The target is a DUF736 domain-containing protein from Alphaproteobacteria.

Target sequence: MTQIGTFTRNDDGFFGNLSTLTIEAKIAILPAEKSKTENAPDHLIYCEGTAVGAAWDRAGDKAGDYLSVSIDDPSFTQPIRAKLFRSDAENSVWSMHWNRSSKRDGRG

Starting minibinder: SLYELEELFEKYYKEGRSPRELARLMNRLVEERGIETAKEAKEYIKELAKKFGLSERPLMELGGTAMVYLKKRNQ

Computed backbone of the complex, before any changes:
């Protein structure tokens, strides 16, 4: 996995940046409204007021709890799918990690 | 002045200006107020919302807190 961001968590959400070779974006990850729909996102993601994605709380066995993150933009050939992990013992610094999805023809 | 910039923000917000334009104004307000921490930014957003009769959540979406975080990381 490649680290593509560092975030600070507080009572209002996660705040930080997405930083890659071609992207530098200010990101706010904020709680979503409660929803009756199963699989509704737990968080909504904004870049300078523009909604750019969503995140879901996940229970991890080895890494502990994390967020599954999806960020998309018309200029992307596919969404950025990433995971946001806690990186300190105080649960205030989180790091976002990314892998390129691969598509394999005819294989399980 | 900060007072004039806050009045401009309320005007543009209620006129329905674009999120990106409003986010630029919010970032400038945070900077002009001399806010240096995410906690200070959150409290300022609450003050603005109360002052202008606005909901806090849309102001949080504009990213003023993320601006403060990015400044700290660049030091």

All structures and binding outcomes here are computed, and none has been measured at the bench.

## Variant 1: R57->V

R57->V is predicted to make the binder much less sticky toward the target. In the starting design, this helix 4 arginine lies against target L30 and hydrogen bonds to the backbone of target P31. Valine is much shorter and has no side-chain donor, which may be why the variant cannot be placed reliably. The start remains the working design.

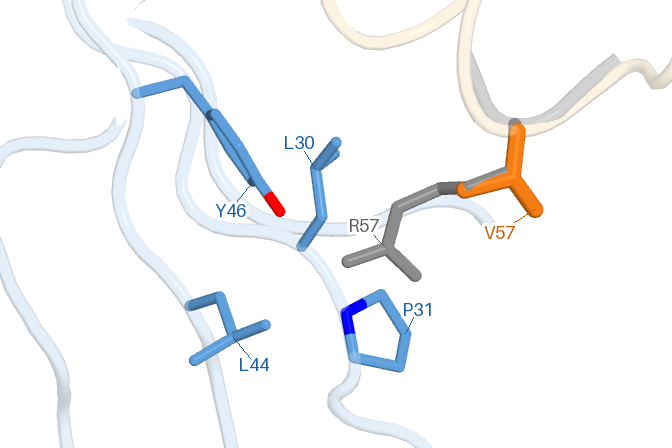
R57->V overlaid on the earlier pose, with the old side chain gray, the new one orange and target L30, P31 and Y46 blue. Each close-up shows one of several predicted models, with close polar atoms joined by dashes; the description keeps to bonds found in a majority of the models.

## Variant 2: T65->R

Introducing T65->R sharply lowers predicted affinity. The threonine, also on helix 4, rests against target F15, whereas the arginine variant has no convincing binding mode. A long, charged side chain probably fits poorly where the helix lies against the target's strands.

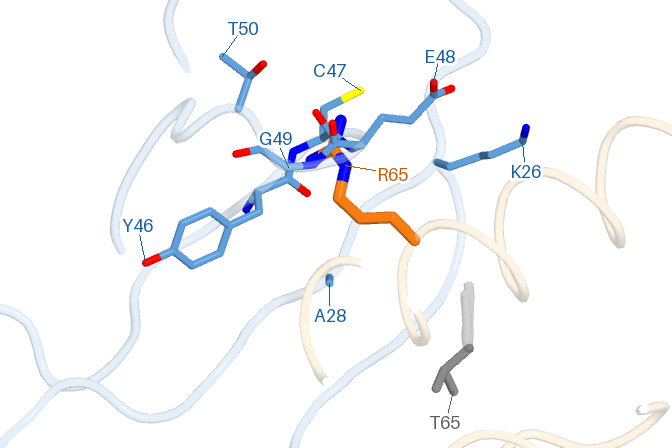
T65->R overlaid on the earlier pose, near target K26, A28 and Y46.

## Variant 3: E61->K

The binder carrying E61->K falls far short of the working design in modelled binding. From helix 4, the glutamate contacts target L30 and Y46 and hydrogen bonds to that tyrosine, while its backbone bonds to that of target G49. Lysine reverses the charge and cannot accept a hydrogen bond from the tyrosine, plausibly explaining why no dependable complex emerges.

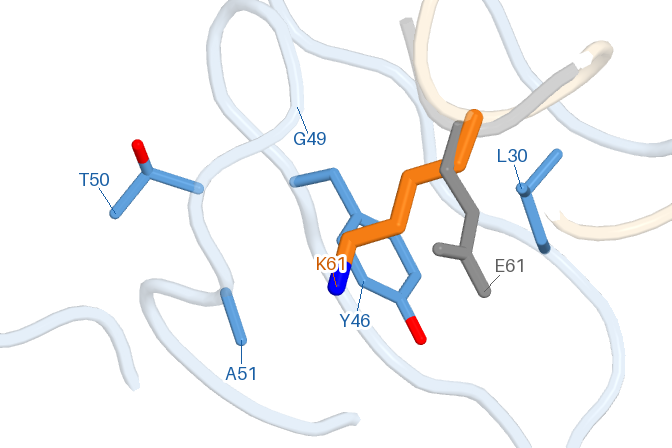
E61->K overlaid on the earlier pose, beside target L30, Y46 and G49.

## Variant 4: K42->Y

Once K42->Y is introduced, the computed interaction weakens. The lysine reaches from helix 3 to form a salt bridge with target D12. A neutral tyrosine cannot replace that charge pairing, which is the likely cost, and the binder's placement becomes uncertain.

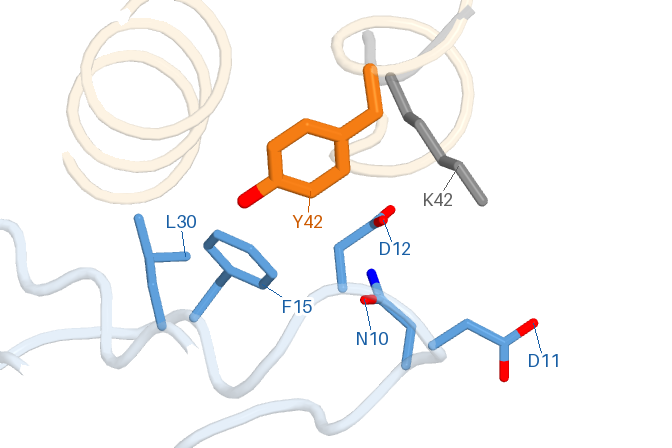
K42->Y overlaid on the earlier pose, near target N10, D12 and F15.

## Variant 5: L62->F

Given L62->F, the binder is expected to bind worse. This helix 4 leucine only grazes target E48 and G49, and the variant has no trustworthy pose, so contacts explain little. The ring may disturb the binder's own packing.

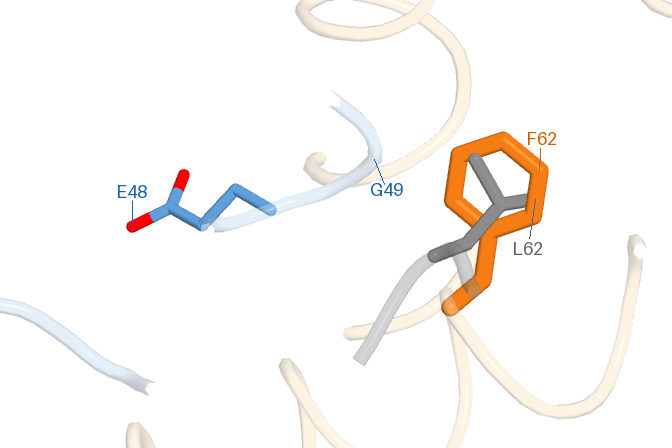
L62->F overlaid on the earlier pose, next to target E48 and G49.

## Variant 6: Y69->D

Y69->D makes the binder far stickier in the prediction. The tyrosine on helix 4 lies against target T6 and G16; the aspartate instead meets target K26 and forms a salt bridge. Pairing with that lysine appears to be worth more than covering the surface with a ring. This variant becomes the working design.

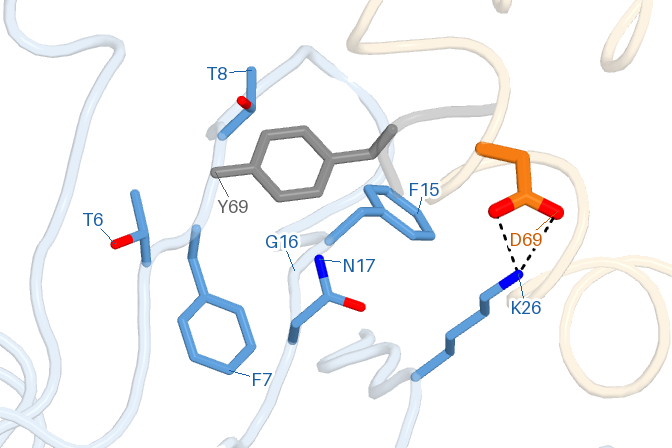
Y69->D with target T6, G16 and K26.

## Variant 7: A23->S

Adding A23->S raises predicted affinity, and the mutation is kept. Both side chains sit against target E48 from helix 2, while a new hydrogen bond appears elsewhere, between binder K72 and target N17. A small polar residue may suit the neighbouring glutamate or subtly reseat the binder, but the local contacts do not settle the cause.

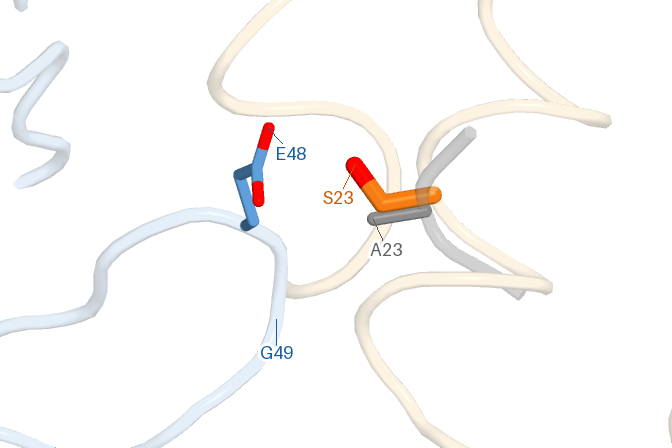
A23->S with target E48 and G49.

## Variant 8: G64->I

With G64->I, the binder is predicted to underperform the working design by a wide margin. This helix 4 glycine just brushes target F15 and A28, and with isoleucine the docking becomes unreliable. Having no side chain here probably lets the helix approach the strands closely, so a faint contact need not mean spare room.

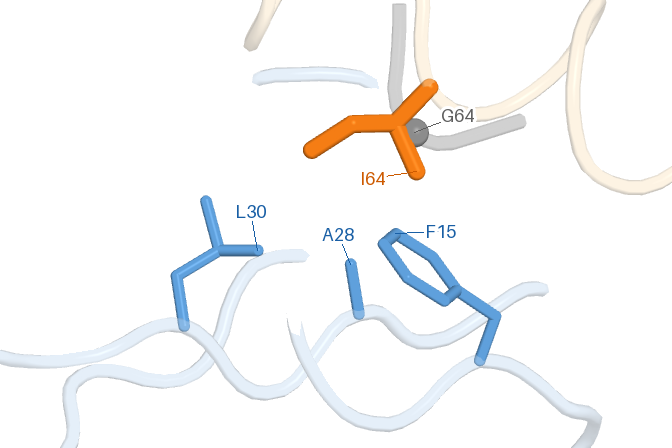
G64->I with target F15, A28 and L30.

## Variant 9: K72->N

After K72->N, the modelled interaction strengthens. Lysine and asparagine both hydrogen bond to target N17 from the end of helix 4, so the contacts do not account for the gain. Shedding a long, flexible, positively charged side chain may be what helps. The mutation joins the working design.

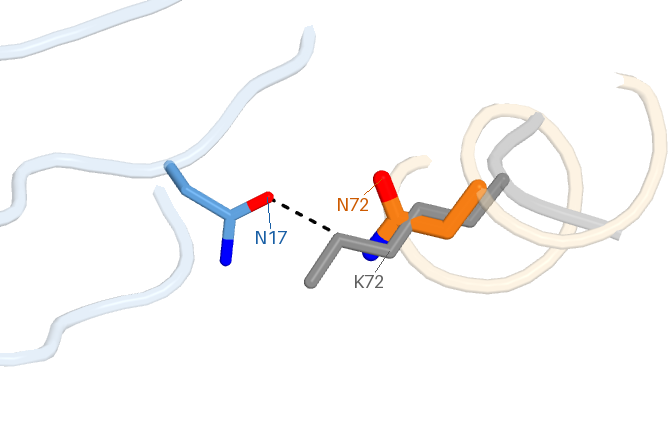
K72->N with target N17.

## Variant 10: E61->F

If the binder takes E61->F, it is expected to bind far worse. The glutamate still touches and hydrogen bonds to target Y46 in the working design, while phenylalanine leaves the complex poorly defined. Neither a ring nor the earlier lysine substitutes, suggesting that the carboxylate's hydrogen bond matters.

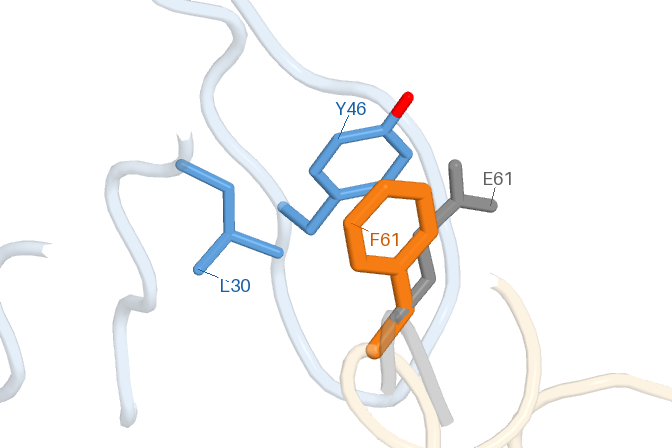
E61->F with target L30 and Y46.

## Variant 11: P19->Y

P19->Y leaves the modelled binder much less sticky. The proline on helix 2 nestles against target G49 in a loop, and the tyrosine variant finds no assured seat. A glycine allows a close approach, which probably suits compact proline and leaves too little room for tyrosine.

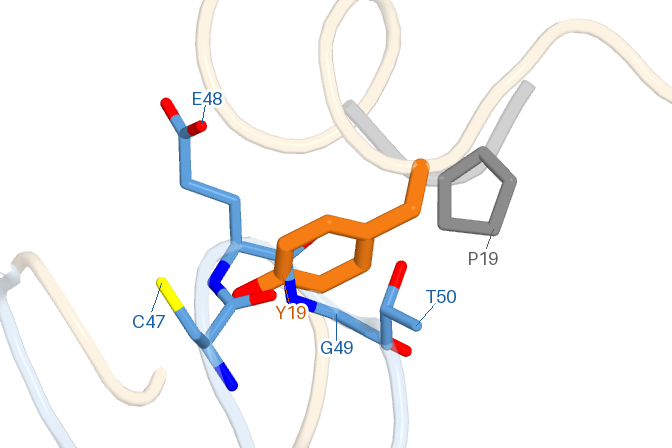
P19->Y overlaid on the earlier pose, near target E48, G49 and T50.

## Variant 12: L62->G

Introducing L62->G greatly reduces computed affinity. The leucine makes only glancing contact with target G49, yet without it the binding mode is again uncertain. Since both phenylalanine and glycine do harm, I suspect leucine is the size needed to support the binder's fold; glycine may also loosen the helix.

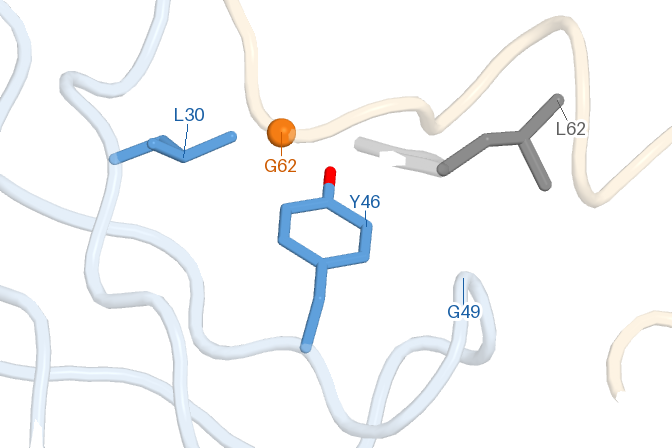
L62->G overlaid on the earlier pose, near target L30, Y46 and G49.

## Variant 13: R57->E

The R57->E variant trails far behind the working design in predicted binding. Here the arginine lies on target L30 and hydrogen bonds to both target Y46 and the P31 backbone, whereas glutamate keeps no lasting contact. Together with the valine result, this points to a need for arginine's reach and hydrogen bond donors.

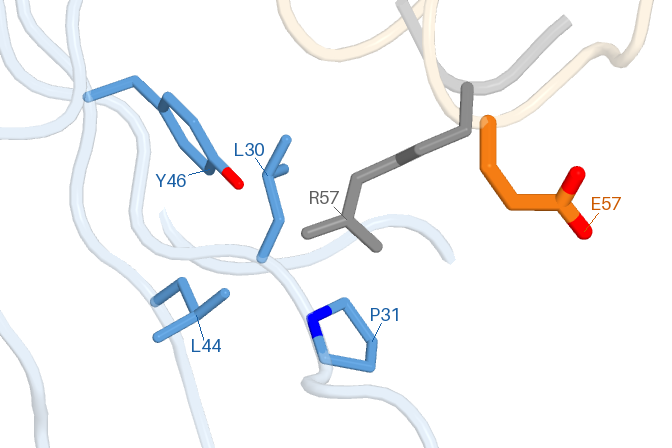
R57->E with target L30, P31 and Y46.

## Variant 14: S23->H

Once S23->H is in place, the predicted interaction weakens severely. Histidine still touches target E48, and binder T65 gains contacts with target I27 and A28, but the salt bridge from binder R24 to target E48 is lost. The larger side chain seems to shift the interface at a cost the new contacts cannot repay. Serine stays.

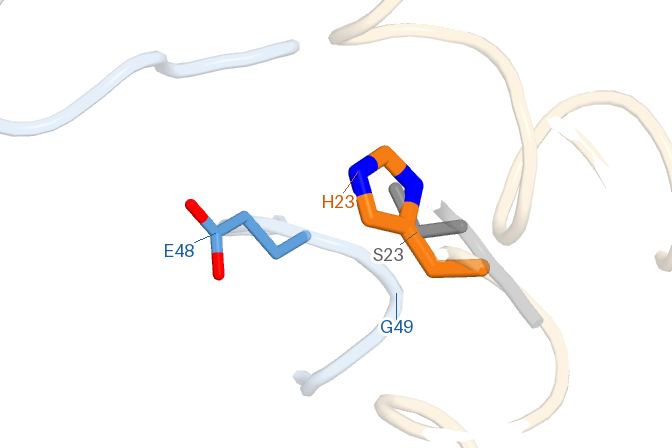
S23->H with target E48 and G49.

## Variant 15: K71->I

Given K71->I, the binder is expected to bind better. The lysine, late in helix 4, contacts target T8; isoleucine keeps that contact and adds target F15. A branched hydrocarbon is plausibly a better partner for the aromatic ring than a charged chain. The mutation is carried forward.

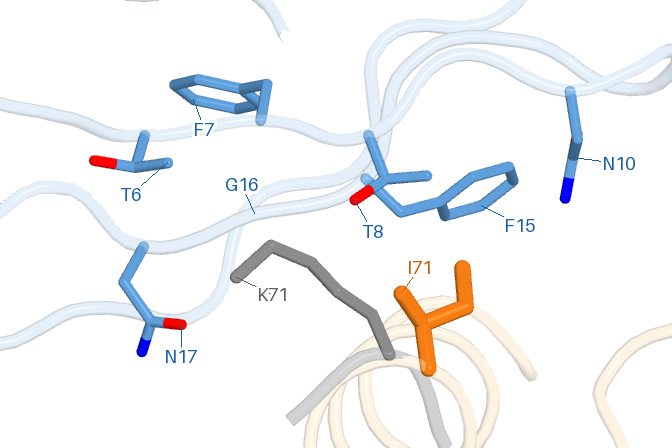
K71->I with target T8 and F15.

## Variant 16: R20->K

R20->K leaves predicted stickiness about where it was. From helix 2, either residue lies against target E48 and forms a salt bridge with it, though the lysine variant lacks the backbone hydrogen bond to that residue. Preserving the charge pair appears sufficient. The working design retains arginine.

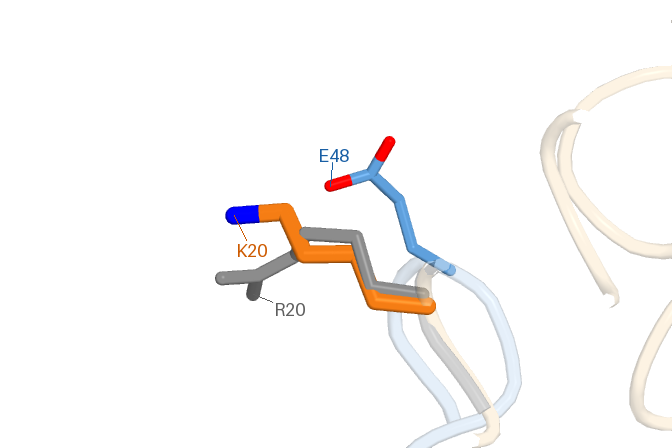
R20->K with target E48.

## Variant 17: N72->S

Introducing N72->S leaves computed affinity essentially unchanged. Serine loses the hydrogen bond to target N17 and makes no persistent contact instead. That bond therefore looks dispensable, consistent with the earlier gain here coming from removing lysine. Asparagine is retained.

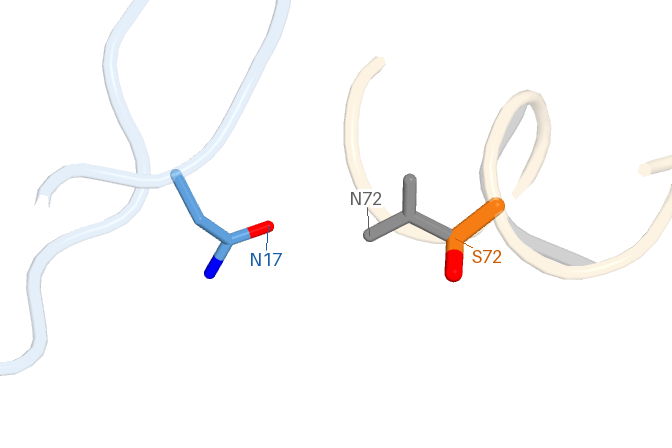
N72->S with target N17.

## The final design

The best design of the series carries A23->S + Y69->D + K71->I + N72 in place of K72. It is predicted to bind far better than the start, with a confidently modelled interface.

Final sequence: SLYELEELFEKYYKEGRSPRELSRLMNRLVEERGIETAKEAKEYIKELAKKFGLSERPLMELGGTAMVDLINRNQ

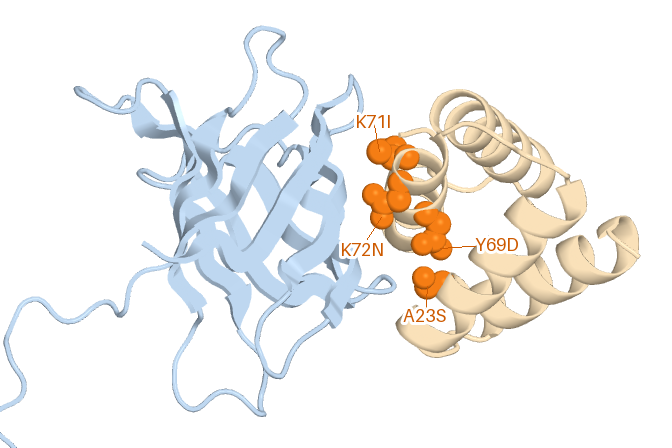
The final complex, with the target pale blue, the binder pale orange and the side chains that differ from the start as orange spheres.

## What this target wants

The predictions favor a helix lying close against the target's strands, held by specific polar partners. On binder helix 4, that means arginine at 57 for target L30 and the P31 backbone, glutamate at 61 for target Y46, and aspartate at 69 for target K26. Binder M67, V68 and I71 supply nonpolar cover for target F15, although only position 71 is tested. At binder position 72, a short neutral polar residue suffices.

The target's acidic loop residues are best met, in these models, by positive charges: binder K42 for target D12, and binder R20 and R24 for target E48, with lysine serving about equally at 20. Beside that second loop, compact binder residues are preferred, proline at 19 and serine at 23.

The predictions disfavor bulky replacements at binder positions 19, 23, 64 and 65, and giving up the existing charges at 42, 57 and 61. They also favor leaving binder L62 and G64 alone: both hardly contact the target, yet every replacement tried weakens predicted binding.